A lone tryptophan sits on a strand at this binding site, alongside a hydrophobic patch and a stretch of loop and helix rich in acidic residues. The target is a bacterial DUF6881 domain-containing protein, and the binder is a nanobody. Every structure and every change in binding described here comes from computation, not experiment.

Target sequence: MEYEYLKVEWKHDIEDEPVLLYSELDSHRMELRKVEVYKNGRSDVAEKQRTTGKTKLSIEPLPSLEDIAADSQFIPAEITQREFEAAWNKNGEHE

Starting nanobody: QVQLVESGGGLVQAGGSLRLSCTASGYTFSKLIMAWYRQAPGKERELVAAIITNGNTYYADSVKGRFTISRDNTKNTVSLQMDSLKPEDTAVYYCNAKPLSEGLTGRPGFWGQGTQVTVSS

This is the structural model for those sequences.
């Protein structure tokens, strides 16, 4: 089974909302892991058995890249597993 | 502020059909993820069906083949056609709407007040 990896840039001025969202998706576009990155560079993560902060996995399939991009505040891109893992491993657990 | 107005619930005999409707306002409807949830007495609220902005649908296993979710972006309406109803489908059915930002961040969105569906044997 091959997973898909998604990055969404979210353009906004809201202090407590993420500016980058990374998702690992199964073949039905259900989130398996998620990273949310904030303006100050901190990140929070979610997976089935572990979350930090207020980050949560979607319980519904994620929309297509085309549908996400239709809202100009979001810039989605398909990314590689390596790029996702880099974001996942930066969550600051060792600080 | 998203506002949701539900209709179509009621009492029906087993084997019968009902069509639920939910009209949304206060947001661009085509950018809302729409869903129906239900809660039976003594049970937790569960997802029944969802239709995302690209038209893809999801159904709980217990309703596949019997229920159909659809949306009409010109009328800002999501519908749930419920066929071959069974007594175990008895529940309060809730319309749920999420802006894309809520869906991407895993948040609960907005809820209607619910409509009762009762299926008698």

Residues are numbered sequentially along each chain, not by an antibody scheme. At the start, the binder's CDR3 loop makes most of the contacts. Its S101 rests on that tryptophan, W10, while its L100 and L104 lie against target I68 and F74. Binder K98 and framework Y37 engage target E60, and binder R107 pairs with target E17. Each step edits the baseline, the best design so far.

## Step 1: I33V, I52Y and S101Y

Is it true that this variant and the baseline are predicted to bind about equally? It is, so the baseline stays. In CDR2, Y52 reaches target P63 and D67, where isoleucine has no steady partner. Position 33 in CDR1 still holds no lasting contact, and Y101 rests on target W10 as serine does. Added contact does not always bring a gain.

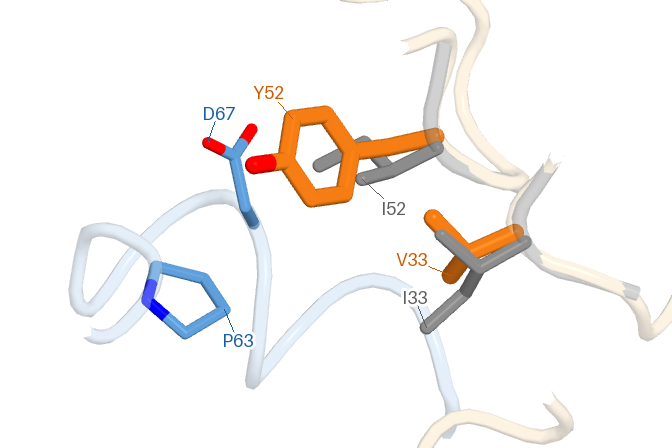
I52Y and I33V near target P63 and D67, with the old binder laid onto the new pose, old side chains gray, new ones orange and target residues blue. Here and below, any dashes link polar atoms that lie close in one sampled model; the description keeps to bonds found in a majority of the models.

## Step 2: Y27H and G106R

Do these edits tighten or loosen the modelled complex? They loosen it greatly and are dropped. Binder Y27 has no steady contact, while G106 skims target K34 and K56 to S58. Arginine may not fit where glycine lies so close, but the variant cannot be placed reliably enough to tell.

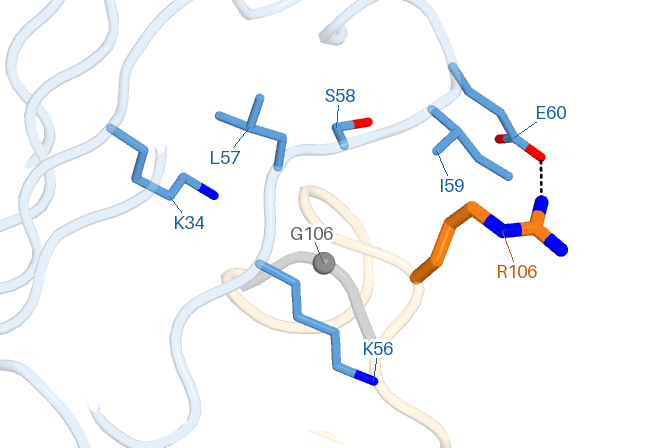
G106R beside target K34 and the loop from K56 to E60.

## Step 3: S101Y and L104I

What does this pair do to predicted binding? It impairs it, and the baseline stands. Binder I104 keeps the backbone hydrogen bond to target K34 and the packing against I68 and F74, but loses L62. Binder Y101 touches target F74 as well as W10. Isoleucine branches nearer the backbone than leucine and may fill the patch less well.

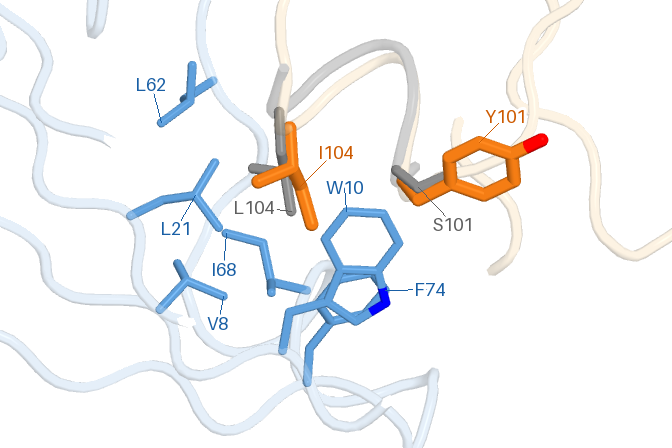
L104I and S101Y among target W10, L62, I68 and F74.

## Step 4: N96D, L100M and L104I

Do these edits leave predicted binding intact? No, they weaken it and are discarded. Binder M100 adds target P63 to its contacts, and binder I104 trades target L62 for L21. Binder D96 brings a negative charge near target E60, where asparagine makes no steady contact. Repulsion, altered packing or both could be responsible.

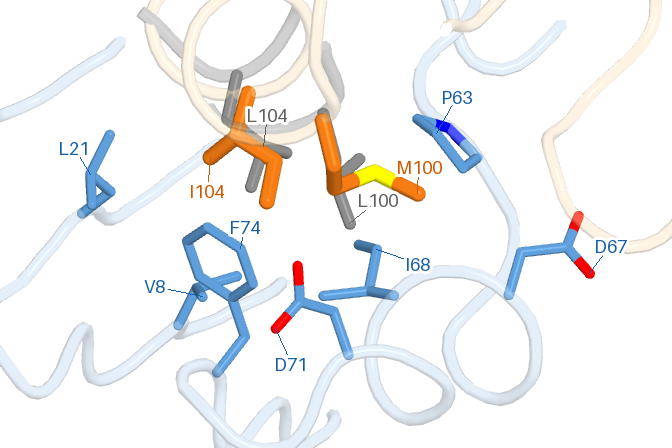
L104I and L100M with target L21, P63, I68 and F74.

## Step 5: N54K and T105Q

This variant and the baseline are expected to bind about equally: true or false? True, so neither edit is kept. Both original residues only graze the target. Binder K54 now lies against target D67 and A70, and binder Q105 meets target W10 and hydrogen-bonds to E17. Such polar contacts may only repay the cost of displacing water.

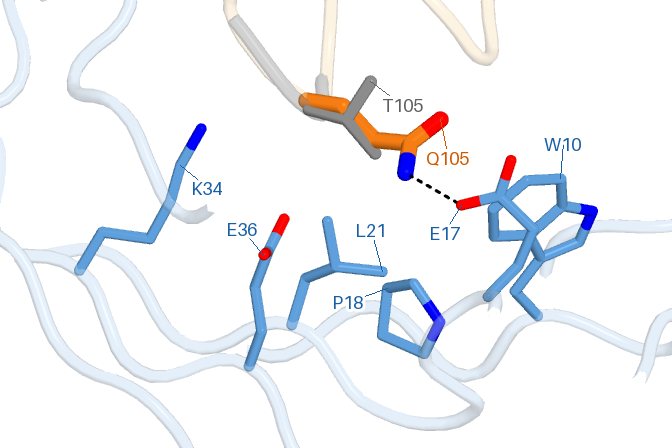
T105Q near target W10, E17, P18 and K34.

## Step 6: Y27K, N54A and G106F

In the model, is the complex tighter or looser with these edits? It is far looser, and the baseline remains. No dependable pose emerges, so the new contacts are unknown. Binder Y27 and N54 have little contact to lose, which suggests that a phenylalanine ring at 106 crowds the target loop around K56.

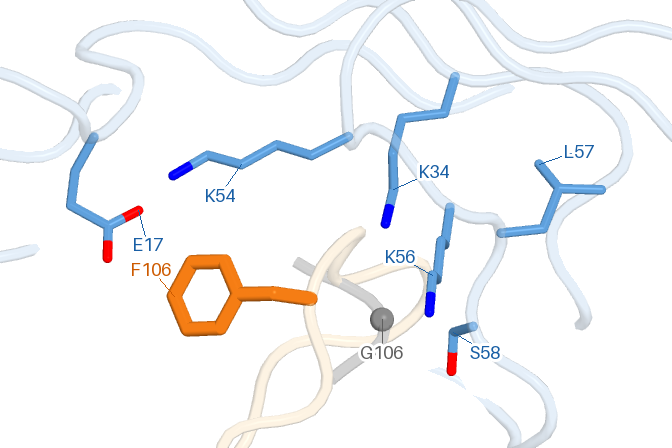
G106F near target K34, K56, L57 and S58, with the variant laid onto the earlier design's pose.

## Step 7: K98Y and L104V

How does this pair affect computed binding? It impairs it severely and is rejected. Tyrosine lacks the charge behind binder K98's salt bridge to target E60, and valine has less reach than L104 toward target L62, I68 and F74. Either loss could matter, and the variant's placement is too uncertain to separate them.

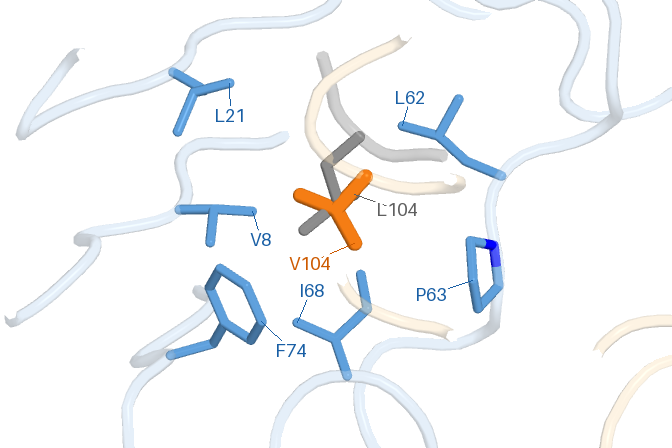
L104V amid target L21, L62, I68 and F74.

## Step 8: L100M and G106D

Does predicted binding survive these edits unharmed? No, it falls sharply, and both are dropped. The model finds no convincing arrangement. Methionine at 100 can keep leucine's contacts with target I68 and F74, as step 4 shows, so suspicion falls more on the aspartate, which puts bulk and charge where glycine brushes the target.

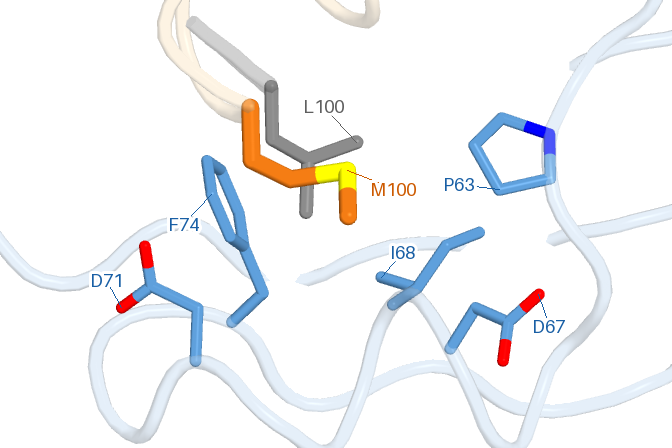
L100M facing target P63, I68 and F74.

## Step 9: I52Y, S101Y and G103L

Is this variant about equal to the baseline in predicted binding? No, it is far better and becomes the baseline, with all three edits. Where glycine only grazes target S58, binder L103 lies across target E60, L62 and P63. Binder Y52 hydrogen-bonds to the backbone of target P61 and leans on P63, while binder Y101 stays on target W10.

Binder Y37 and Y58 also gain packing, against target E60 and P61 respectively. Since both tyrosine edits appear in step 1 without benefit, the leucine is the likeliest cause, probably by burying nonpolar surface that glycine leaves uncovered.

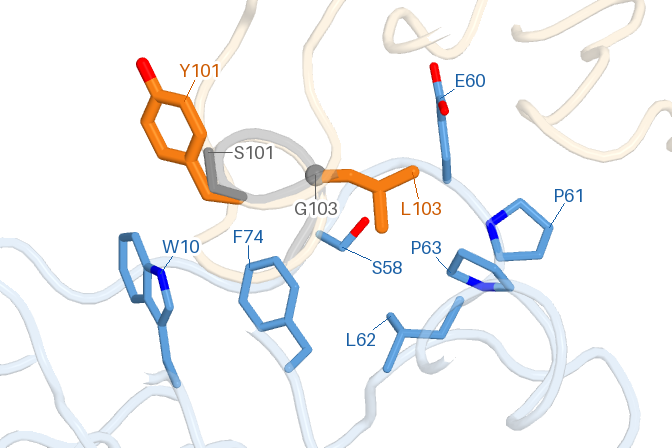
G103L and S101Y with target W10, E60, L62 and P63.

## Step 10: Y52T and K98R

Does this pair tighten or loosen the computed complex? Neither; it is about the same, and the baseline holds. Binder R98 preserves the salt bridge to target E60, as its positive charge would suggest. Binder T52 gives up target P61 and P63 but hydrogen-bonds to D67, which may be an even trade.

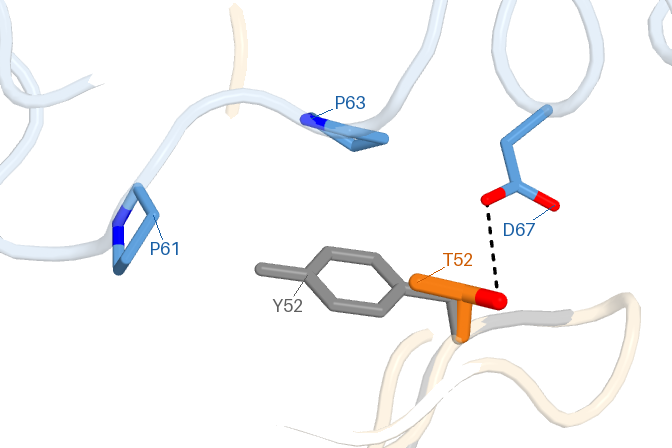
Y52T beside target P61, P63 and D67.

## Step 11: I33V and Y101A

What do these edits do to modelled binding? They enhance it, and both join the baseline. Binder A101 still touches target W10, and V33, like isoleucine, only grazes target E60. Hydrogen bonding to target D67 passes from binder N54 and N56 to T53. Binder K98 gains packing against target E60, while binder L104 slips off target L62. These shifts do not clearly explain the gain, but a ring at 101 appears unnecessary.

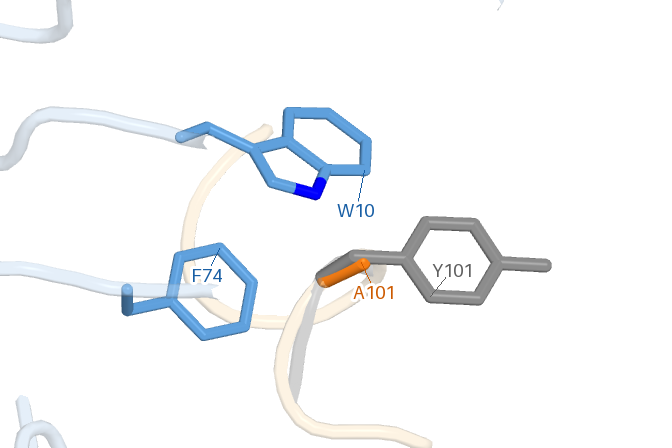
Y101A next to target W10 and F74.

## Step 12: T53S and L103G

Is predicted binding left intact by this pair? No, it is badly impaired, and the baseline is retained. Glycine at 103 surrenders the packing against target L62 and P63. Binder S53 loses the hydrogen bond to target D67, although binder N54 and N56 take that role back. Read with step 9, this points to the missing leucine as the main cost.

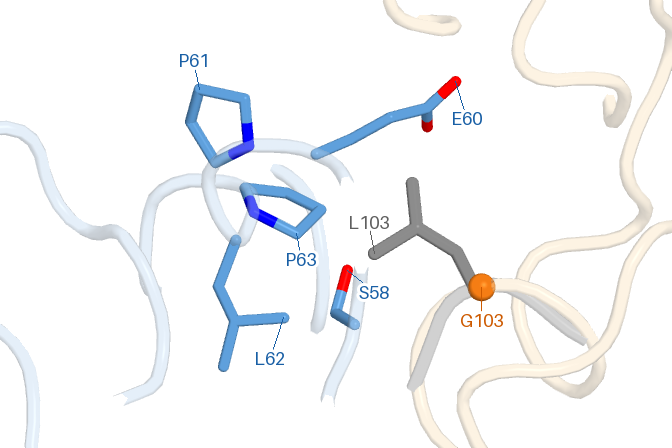
L103G against target S58, E60, L62 and P63.

## Step 13: K98N and L100R

True or false: are this variant and the baseline predicted to bind about equally? True, and the edits are not carried forward. Binder N98 replaces the salt bridge to target E60 with a hydrogen bond. Binder R100 still lies against target I68 and F74, presumably through its hydrocarbon stem, and adds a salt bridge to D67. A gain at one position may offset a loss at the other.

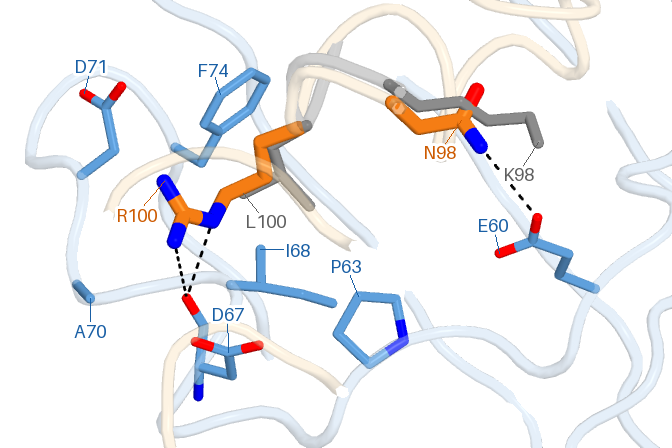
L100R and K98N with target E60, D67, I68 and F74.

## Step 14: N54R and N56R

Do two arginines in CDR2 tighten or loosen the modelled complex? They tighten it, and both enter the baseline. Where asparagine simply rests on target D67, binder R54 forms a salt bridge with it and also reaches target E66, though binder T53 loses its hydrogen bond. Binder R56 only brushes target S64, as before. Positive charge plausibly suits this acidic helix, with R54 the more visible contributor, but neither edit is tested alone.

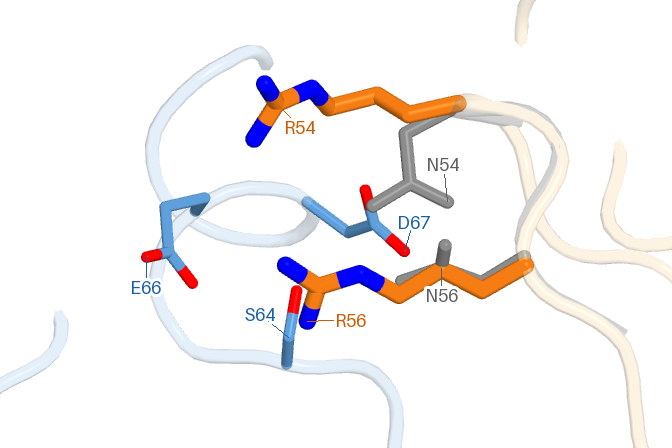
N54R and N56R near target S64, E66 and D67.

## Step 15: N96S, L104Y and G106L

What happens to predicted binding with these edits? It drops steeply, and none is kept. Without a trustworthy pose, only the old contacts offer clues. Tyrosine may be too large for binder L104's place among target L62, I68 and F74, and leucine may not fit at 106. Binder N96 has just a glancing contact with target E60 to lose.

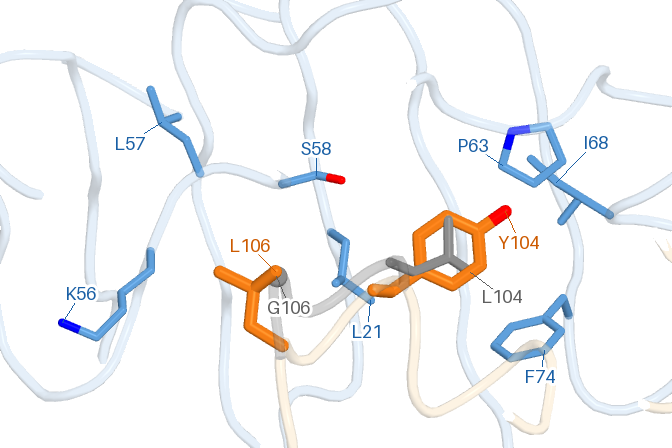
L104Y and G106L among target K56, S58, I68 and F74.

## Step 16: L100S, L103M and G106R

Do these edits preserve computed binding? No, they damage it heavily, so the baseline stays. Serine would shed much of binder L100's hydrophobic contact with target P63, I68 and F74, and methionine could alter the fit against target L62 and P63. Binder G106 is also replaced again. With no reliable placement, the blame cannot be divided.

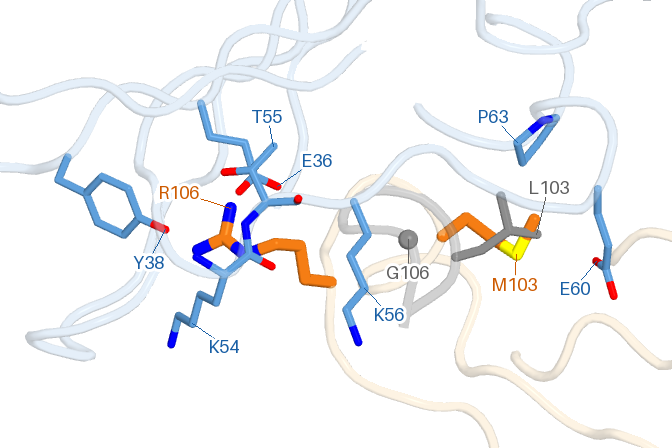
G106R and L103M near target K56, E60 and P63, with the variant laid onto the earlier design's pose.

## Step 17: V33L, Y52N and L103F

Is it true that this variant roughly matches the baseline in predicted binding? No, it is far worse and is set aside. Binder F103 touches target E60 and P61 as well as L62 and P63, but binder N52 abandons the two prolines for a hydrogen bond to target D67. Binder L33 only skims the surface.

Binder K98 and L100 lose packing against target E60 and P63 respectively, although binder R56 gains a salt bridge to target D67. The larger ring may displace its neighbours, or the lost tyrosine may matter more here than in step 10.

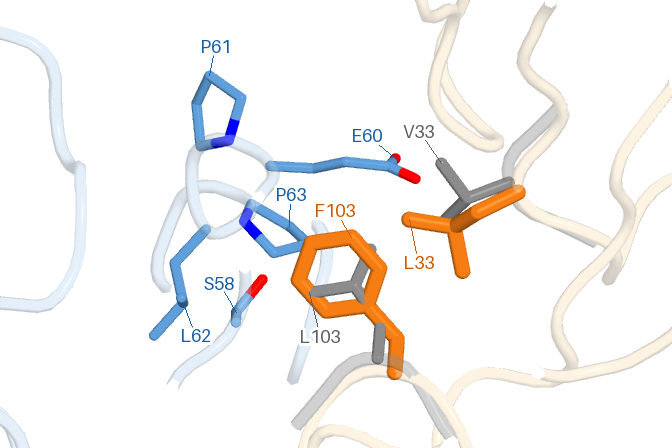
L103F and V33L beside target E60, P61, L62 and P63.

## What the target wants

The best design is the baseline from step 14, predicted to bind far better than the starting nanobody. It carries I33V, I52Y, N54R, N56R, S101A and G103L.

Final nanobody: QVQLVESGGGLVQAGGSLRLSCTASGYTFSKLVMAWYRQAPGKERELVAAIYTRGRTYYADSVKGRFTISRDNTKNTVSLQMDSLKPEDTAVYYCNAKPLAELLTGRPGFWGQGTQVTVSS

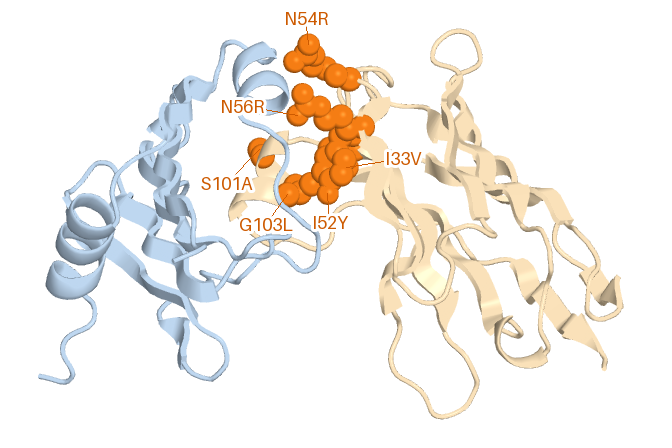
The whole final complex, with the target pale blue, the binder pale orange and side chains that differ from the start as orange spheres.

The predictions favor a hydrophobic CDR3 centre, with leucines at binder 100, 103 and 104 covering target L62, P63, I68 and F74, and the backbone at 104 bonded to target K34. Alanine at 101 is enough against target W10. Around this centre, they favor partners for the target's acids: binder Y37 and K98 for target E60, and arginine in CDR2 for target E66 and D67. Binder Y52 and Y58 rest on target P61, and binder R107, never edited, pairs with target E17.

Some alternatives hold level in the model, namely binder T52 with R98, and N98 with R100. The predictions argue against glycine at 103 and, less clearly, against phenylalanine there or an acid at 96 near target E60. Above all, they favor leaving binder L104 and G106 alone. Although neither is edited in isolation, every variant that replaces the leucine fares worse, and every one that replaces the glycine fares far worse.